A protein surface that mixes carboxylates with aromatic and aliphatic side chains poses an awkward chemical problem: a binder has to cover the greasy parts without stripping water from charges it cannot compensate. The surface here belonged to ribonuclease VapC from Planctomycetota, possibly a single domain of that protein, and the binder was a nanobody. All structures and binding effects described here were computed, and only experiments could confirm them.

The target sequence was: MAIVIDASATLSWLFGEDDPGEWIENHLQAGRLIAPSLWQLEVAHAVLKKERQRHLTRQQADSFLGLLDALPIEIVPPPLRTLQQIAVVARPHQLSAYDATYLDLVIRRQAELLTLDQNLRDAARRLGIPLIEKST

The starting nanobody was: QVQLQESGGGLVQPGGSLRLSCAASGFINRITENRWYRQAPGEEREFVAFIQGRVDYTNYADSVKGRFTISRDNGKNTLYLQMNSLKPEDTAVYFCVAYISLFGASWGQGTQVTVSS

Folding the sequences together gives this model.
Amino acid sequence: MAIVIDASATLSWLFGEDDPGEWIENHLQAGRLIAPSLWQLEVAHAVLKKERQRHLTRQQADSFLGLLDALPIEIVPPPLRTLQQIAVVARPHQLSAYDATYLDLVIRRQAELLTLDQNLRDAARRLGIPLIEKST
Amino acid sequence: QVQLQESGGGLVQPGGSLRLSCAASGFINRITENRWYRQAPGEEREFVAFIQGRVDYTNYADSVKGRFTISRDNGKNTLYLQMNSLKPEDTAVYFCVAYISLFGASWGQGTQVTVSS
């Protein structure tokens, strides 16, 4: 079963932020991770934002972008959707269009979801979508 | 496989310093990141410090920022934690961790740090 990973989980792992990063590494090694093409824009944006805020140097940011490019994540191209079809997915869960893109991929692929975003986790629970949880 | 051997723990007075070491051996060229964790009796294991294996980047728990410094000597394959201005609440078993690309994590056995007057 494929696992959809979002930017929140990816960045937590990448920057070594608290315990969720540790167990996320185990799923990276499993080789079943997929993400929508939006993921690329989101992770690049976050790295560049940290650089603009002077939390990273230019050299650090370039190195992080290189690591992200090398991750074993299959990028799934978007399906043809009208803007109204995107809104249909987003509105019932009060999700951004960006978060709705992840939920749509999970549904289309009957995947599990790996995310730290609480809104996306709540939507997944309401829909009975399997969430990757930290094991005890 | 990667094996980790920790050292440098001990008893120290408040305000004192210790330097923990974690020597790595085995297939160490695949290490992607290193961390220190700590665990006090009856407490859950707590993140302390992170160093990225491929980028010159570190991160710390708020409780130790400004007092602890993680570093690595790639020539000696050794991870360090310099602990300054130690407090009684820093008393714990400290664990080093190496994350290995595509193979998961290796943990050290832990080294006791005790801060008491």

Residues are numbered sequentially along each chain, not by an antibody scheme. Mutated positions always belong to the binder. Each variant was built on the running best and compared with it, beginning with the starting nanobody, which the model could not place reliably on the target.

The first variant, R35→T + D56→E, had weaker predicted binding. It removed a long cationic side chain from CDR1 and lengthened an acid in CDR2 by one methylene. Neither parent nor variant had a dependable pose, so no contact could account for the difference.

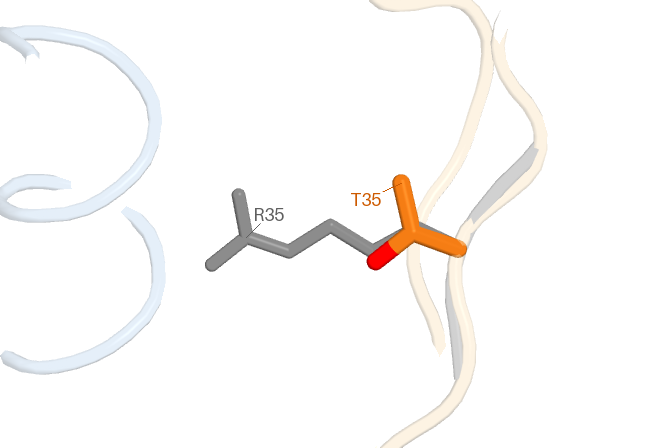
R35→T, with the old binder laid onto the new pose and no target residue near enough to draw; close-ups show old side chains in gray, new ones in orange and target residues in blue. Each close-up shows one of several predicted models, with close polar atoms joined by dashes; the discussion ignores those that don't recur across predictions.

With F50→W + S101→R, the modelled interaction was essentially unchanged. A larger aromatic ring in CDR2 and a new positive charge in CDR3 left the binding geometry unresolved, and the starting sequence remained the running best.

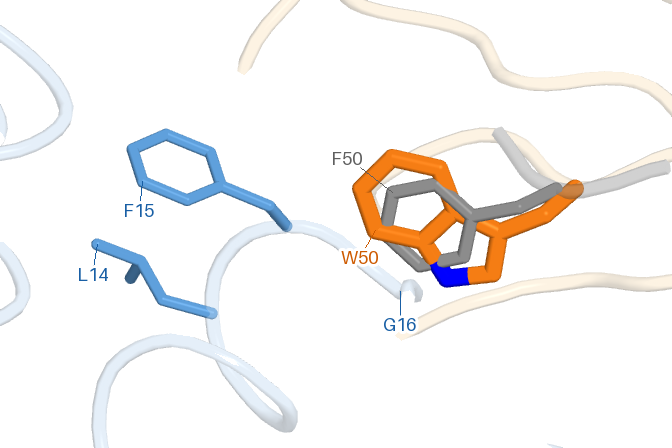
F50→W, with target L14, F15 and G16.

R54→P + I100→P made the nanobody less likely to bind, by the model. Proline restricts the backbone and removes an amide hydrogen, and here it entered both CDR2 and CDR3. That may have disfavored useful loop shapes, although there was no reliable complex in which to check.

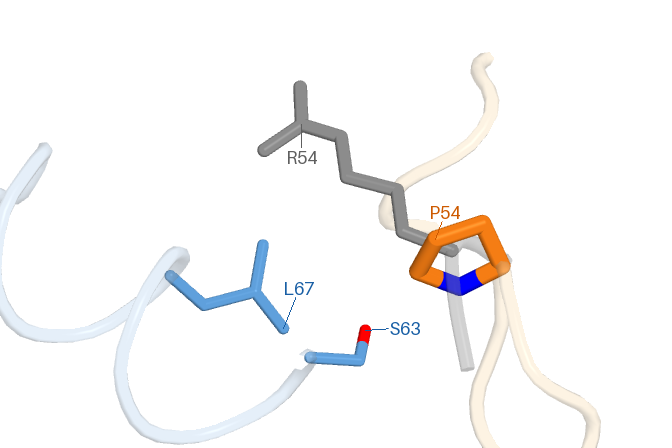
R54→P, with target S63 and L67.

Predicted binding was weaker for Y99→L + S101→G. Both mutations took hydroxyl groups out of CDR3, one also removing an aromatic ring and the other freeing the backbone. The placement stayed uncertain and offered no explanation.

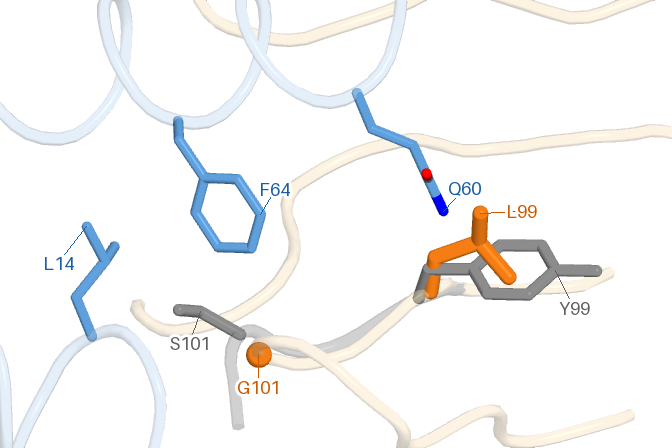
Y99→L + S101→G, with the old binder laid onto the new pose and target L14, Q60 and F64 drawn.

Q52→L + Y99→I weakened the modelled interaction. Branched hydrocarbon side chains replaced an amide in CDR2 and the tyrosine in CDR3, without producing a credible docking position.

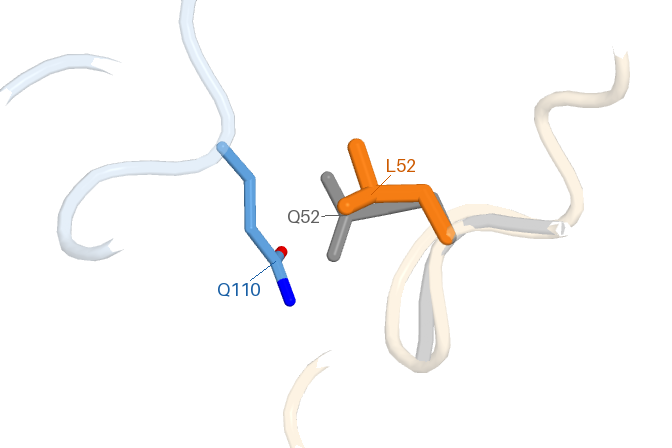
Q52→L, with the old binder laid onto the new pose and target Q110 drawn.

The CDR2 pair Y57→I + N59→Q was less likely to bind, by the model. It exchanged a flat ring for a branched side chain and moved an amide farther from the backbone. With the pose still unsettled, neither change could be tied to a lost interaction.

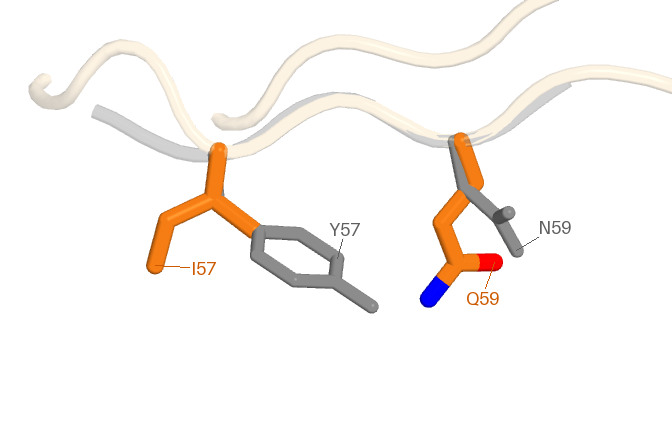
Y57→I + N59→Q, with the old binder laid onto the new pose and no target residue within drawing range.

R35→H + D56→S gave weaker predicted binding. This largely neutralized one positive and one negative side chain, and again no trustworthy complex emerged. Both variants that replaced R35 had now lost ground, but both had also altered D56, so the two positions could not be separated.

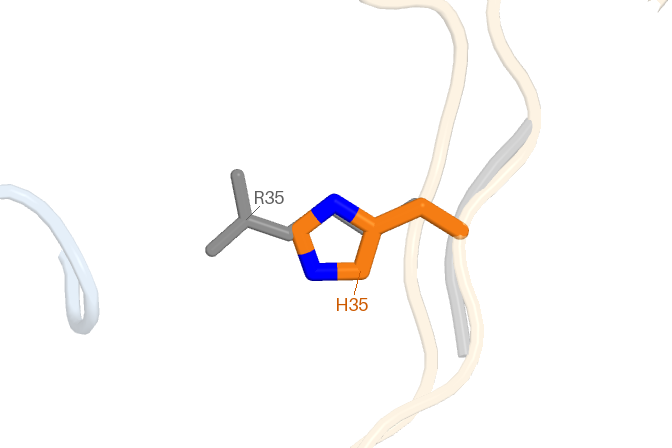
R35→H, with the old binder laid onto the new pose and no target residue close by.

For Y99→T + L102→N, predicted binding was stronger, and the pair was carried forward as the running best. The model now placed the nanobody with some confidence, with T99 resting against target E25 and N102 against target Q29. Small polar side chains plausibly suited this hydrophilic stretch of helix better than tyrosine and leucine. The earlier leucine and isoleucine at position 99 fitted that reading, though every change there had come with a second mutation.

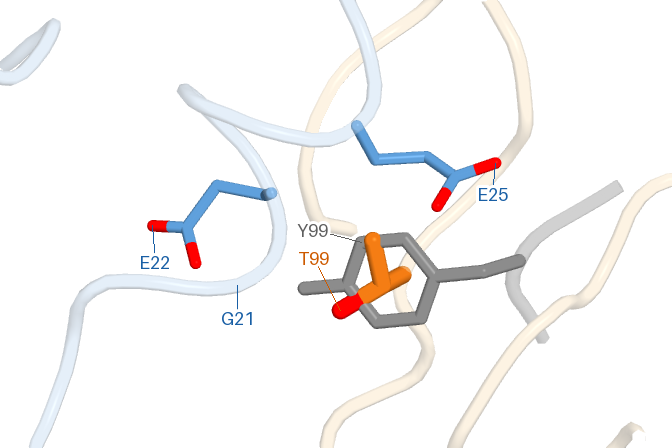
Y99→T, with target G21, E22 and E25.

The modelled interaction got weaker with V55→I + G104→K. In the running best, V55 in CDR2 lay against target S63, F64 and L67, while G104 in CDR3 made a backbone hydrogen bond to target N26. The variant no longer docked reliably. Extra bulk at either site might have disturbed the fit, but the pair did not reveal which.

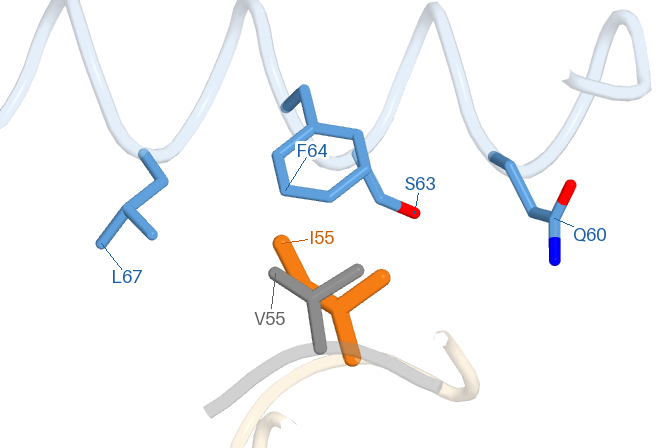
V55→I, with target Q60, S63, F64 and L67.

S101→D + G104→L was less likely to bind, by the model. S101 had touched target Q29 and G104 had supplied the bond to N26, and after these CDR3 mutations the pose became uncertain. An aspartate could have been repelled by the glutamates on that helix, or the leucine could have crowded the backbone contact.

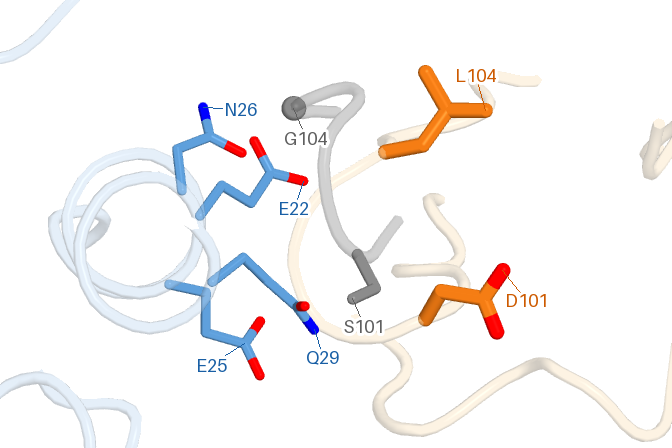
S101→D + G104→L, with target E22, E25, N26 and Q29.

Predicted binding was much weaker after F50→S + A105→G. The F50 ring in CDR2 had covered target F15 and G16, and the A105 methyl in CDR3 had sat against target E22. Trimming both removed packing surface from two parts of the interface, a likely reason why the defined pose disappeared.

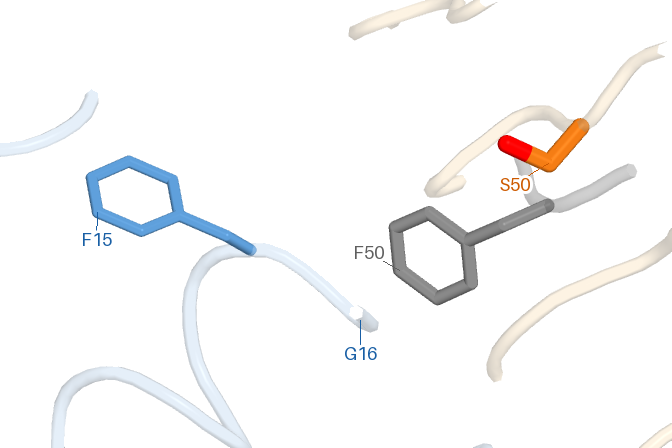
F50→S, with target F15 and G16.

G104→K + A105→R made the modelled interaction much stronger and became the running best. Where alanine had merely touched target E22, R105 kept that contact and formed salt bridges with target D19, E22 and E25. Its long reach and broad guanidinium group were well matched to a cluster of carboxylates. K104 only grazed target Q29, in place of the glycine's bond to N26.

The nanobody also shifted on the target. Binder F103 gained packing against target W13, E25 and L28, while binder R54 gave up a salt bridge to E25 and its contact with L67. The contacts pointed to the arginine as the main contributor, and G104→K had previously appeared in a losing pair, but neither mutation was tested alone.

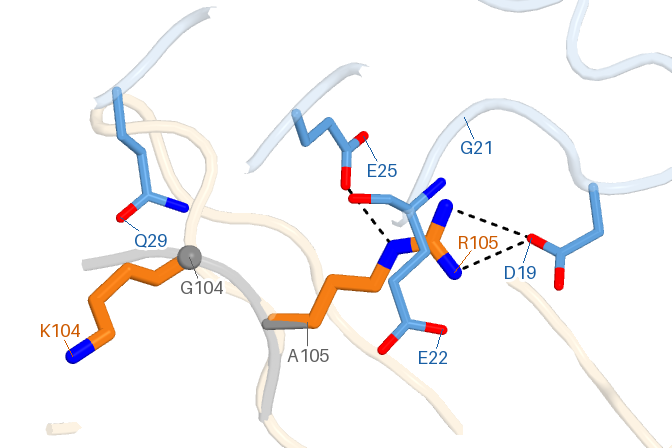
G104→K + A105→R, with the old binder laid onto the new pose and target D19, G21, E22, E25 and Q29 drawn.

With N59→Q + R105→W, the nanobody was far less likely to bind, by the model, and its placement became unreliable. N59 had hydrogen-bonded to the backbone of target F15 and G16, a geometry that one extra methylene could spoil. Tryptophan, for its part, had no charge with which to replace the three-acid network around R105. Either loss could have mattered.

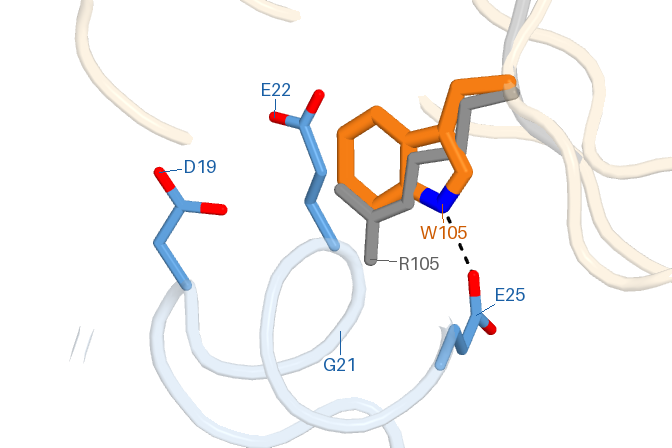
R105→W, with target D19, G21, E22 and E25.

F50→Y + V55→N strengthened predicted binding, and both CDR2 mutations were kept. Y50 covered target F15 and G16 as phenylalanine had. N55 preserved the valine's packing against target Q60, S63 and F64, and added a hydrogen bond to S63 and a backbone hydrogen bond to Q60. Elsewhere, binder Q52 came against target F64, while binder Y37 lost contact with D19 and binder D56 lost its backbone bond to Q60. An amide seemed a good match for this polar rim of the hydrophobic patch, although the tyrosine may have shared in the gain.

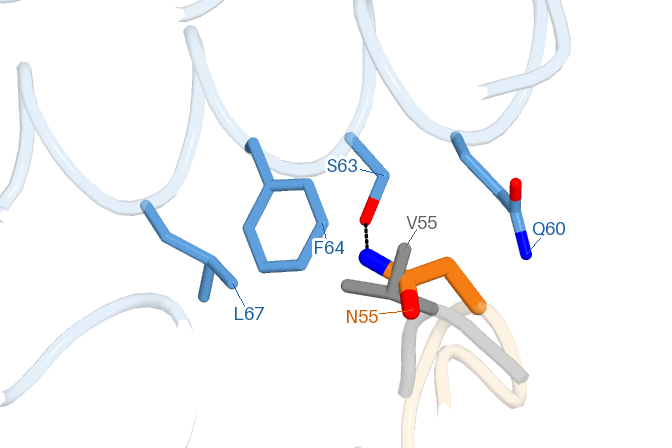
V55→N, with target Q60, S63, F64 and L67.

Y50→F + Q52→W weakened the modelled interaction and was not retained. The restored phenylalanine still lay on target F15 and G16, and W52 reached target W13, F64 and L67, where glutamine had touched only F64. However, binder N59 lost its hydrogen bond to the G16 backbone. The bulky indole may have displaced its neighbors, or the tyrosine hydroxyl may have mattered in a way the contacts did not show.

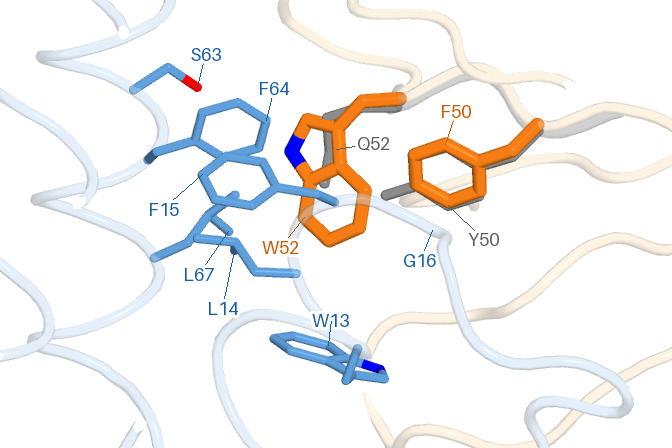
Y50→F + Q52→W, with target W13, L14, F15, G16, S63, F64 and L67.

The best design overall therefore carried F50→Y + V55→N + Y99→T + L102→N + G104→K + A105→R. Its predicted binding was much stronger than that of the starting nanobody, though confidence in the interface was only moderate.

Its sequence was: QVQLQESGGGLVQPGGSLRLSCAASGFINRITENRWYRQAPGEEREFVAYIQGRNDYTNYADSVKGRFTISRDNGKNTLYLQMNSLKPEDTAVYFCVATISNFKRSWGQGTQVTVSS

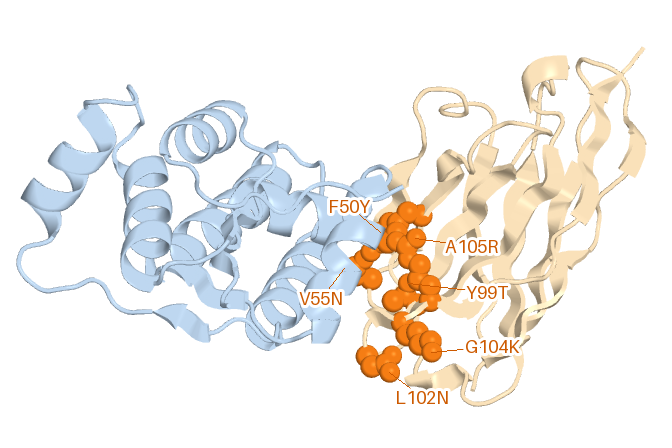
The final complex, with the target in pale blue, the binder in pale orange and side chains differing from the start as orange spheres.

Taken together, the predictions favored positive charge facing the target's acidic helix. In the final model, binder R105 lay against E22 and E25, and both it and R35 formed salt bridges with E25. Binder E33 also sat near E25, a possible repulsion that was never tested. The hydrophobic surface was covered by aromatic rings: binder F103 on W13, L28, L71 and P72, Y57 on F15, L56 and F64, and Y50 on F15 and G16. Short amides provided hydrogen bonds, from N55 to Q60 and S63 and from N59 to the F15 and G16 backbone. Small polar residues at 99 and 102 accompanied the first defined pose, although they were not among the main final contacts.

With the caveat that every mutation was tested in a pair, the predictions argued against losing the ring at 50 or the arginine at 105, lengthening N59, or putting prolines at 54 and 100. They also disfavored the variant with tryptophan at 52, where broader hydrophobic contact came alongside the loss of a hydrogen bond to the target backbone.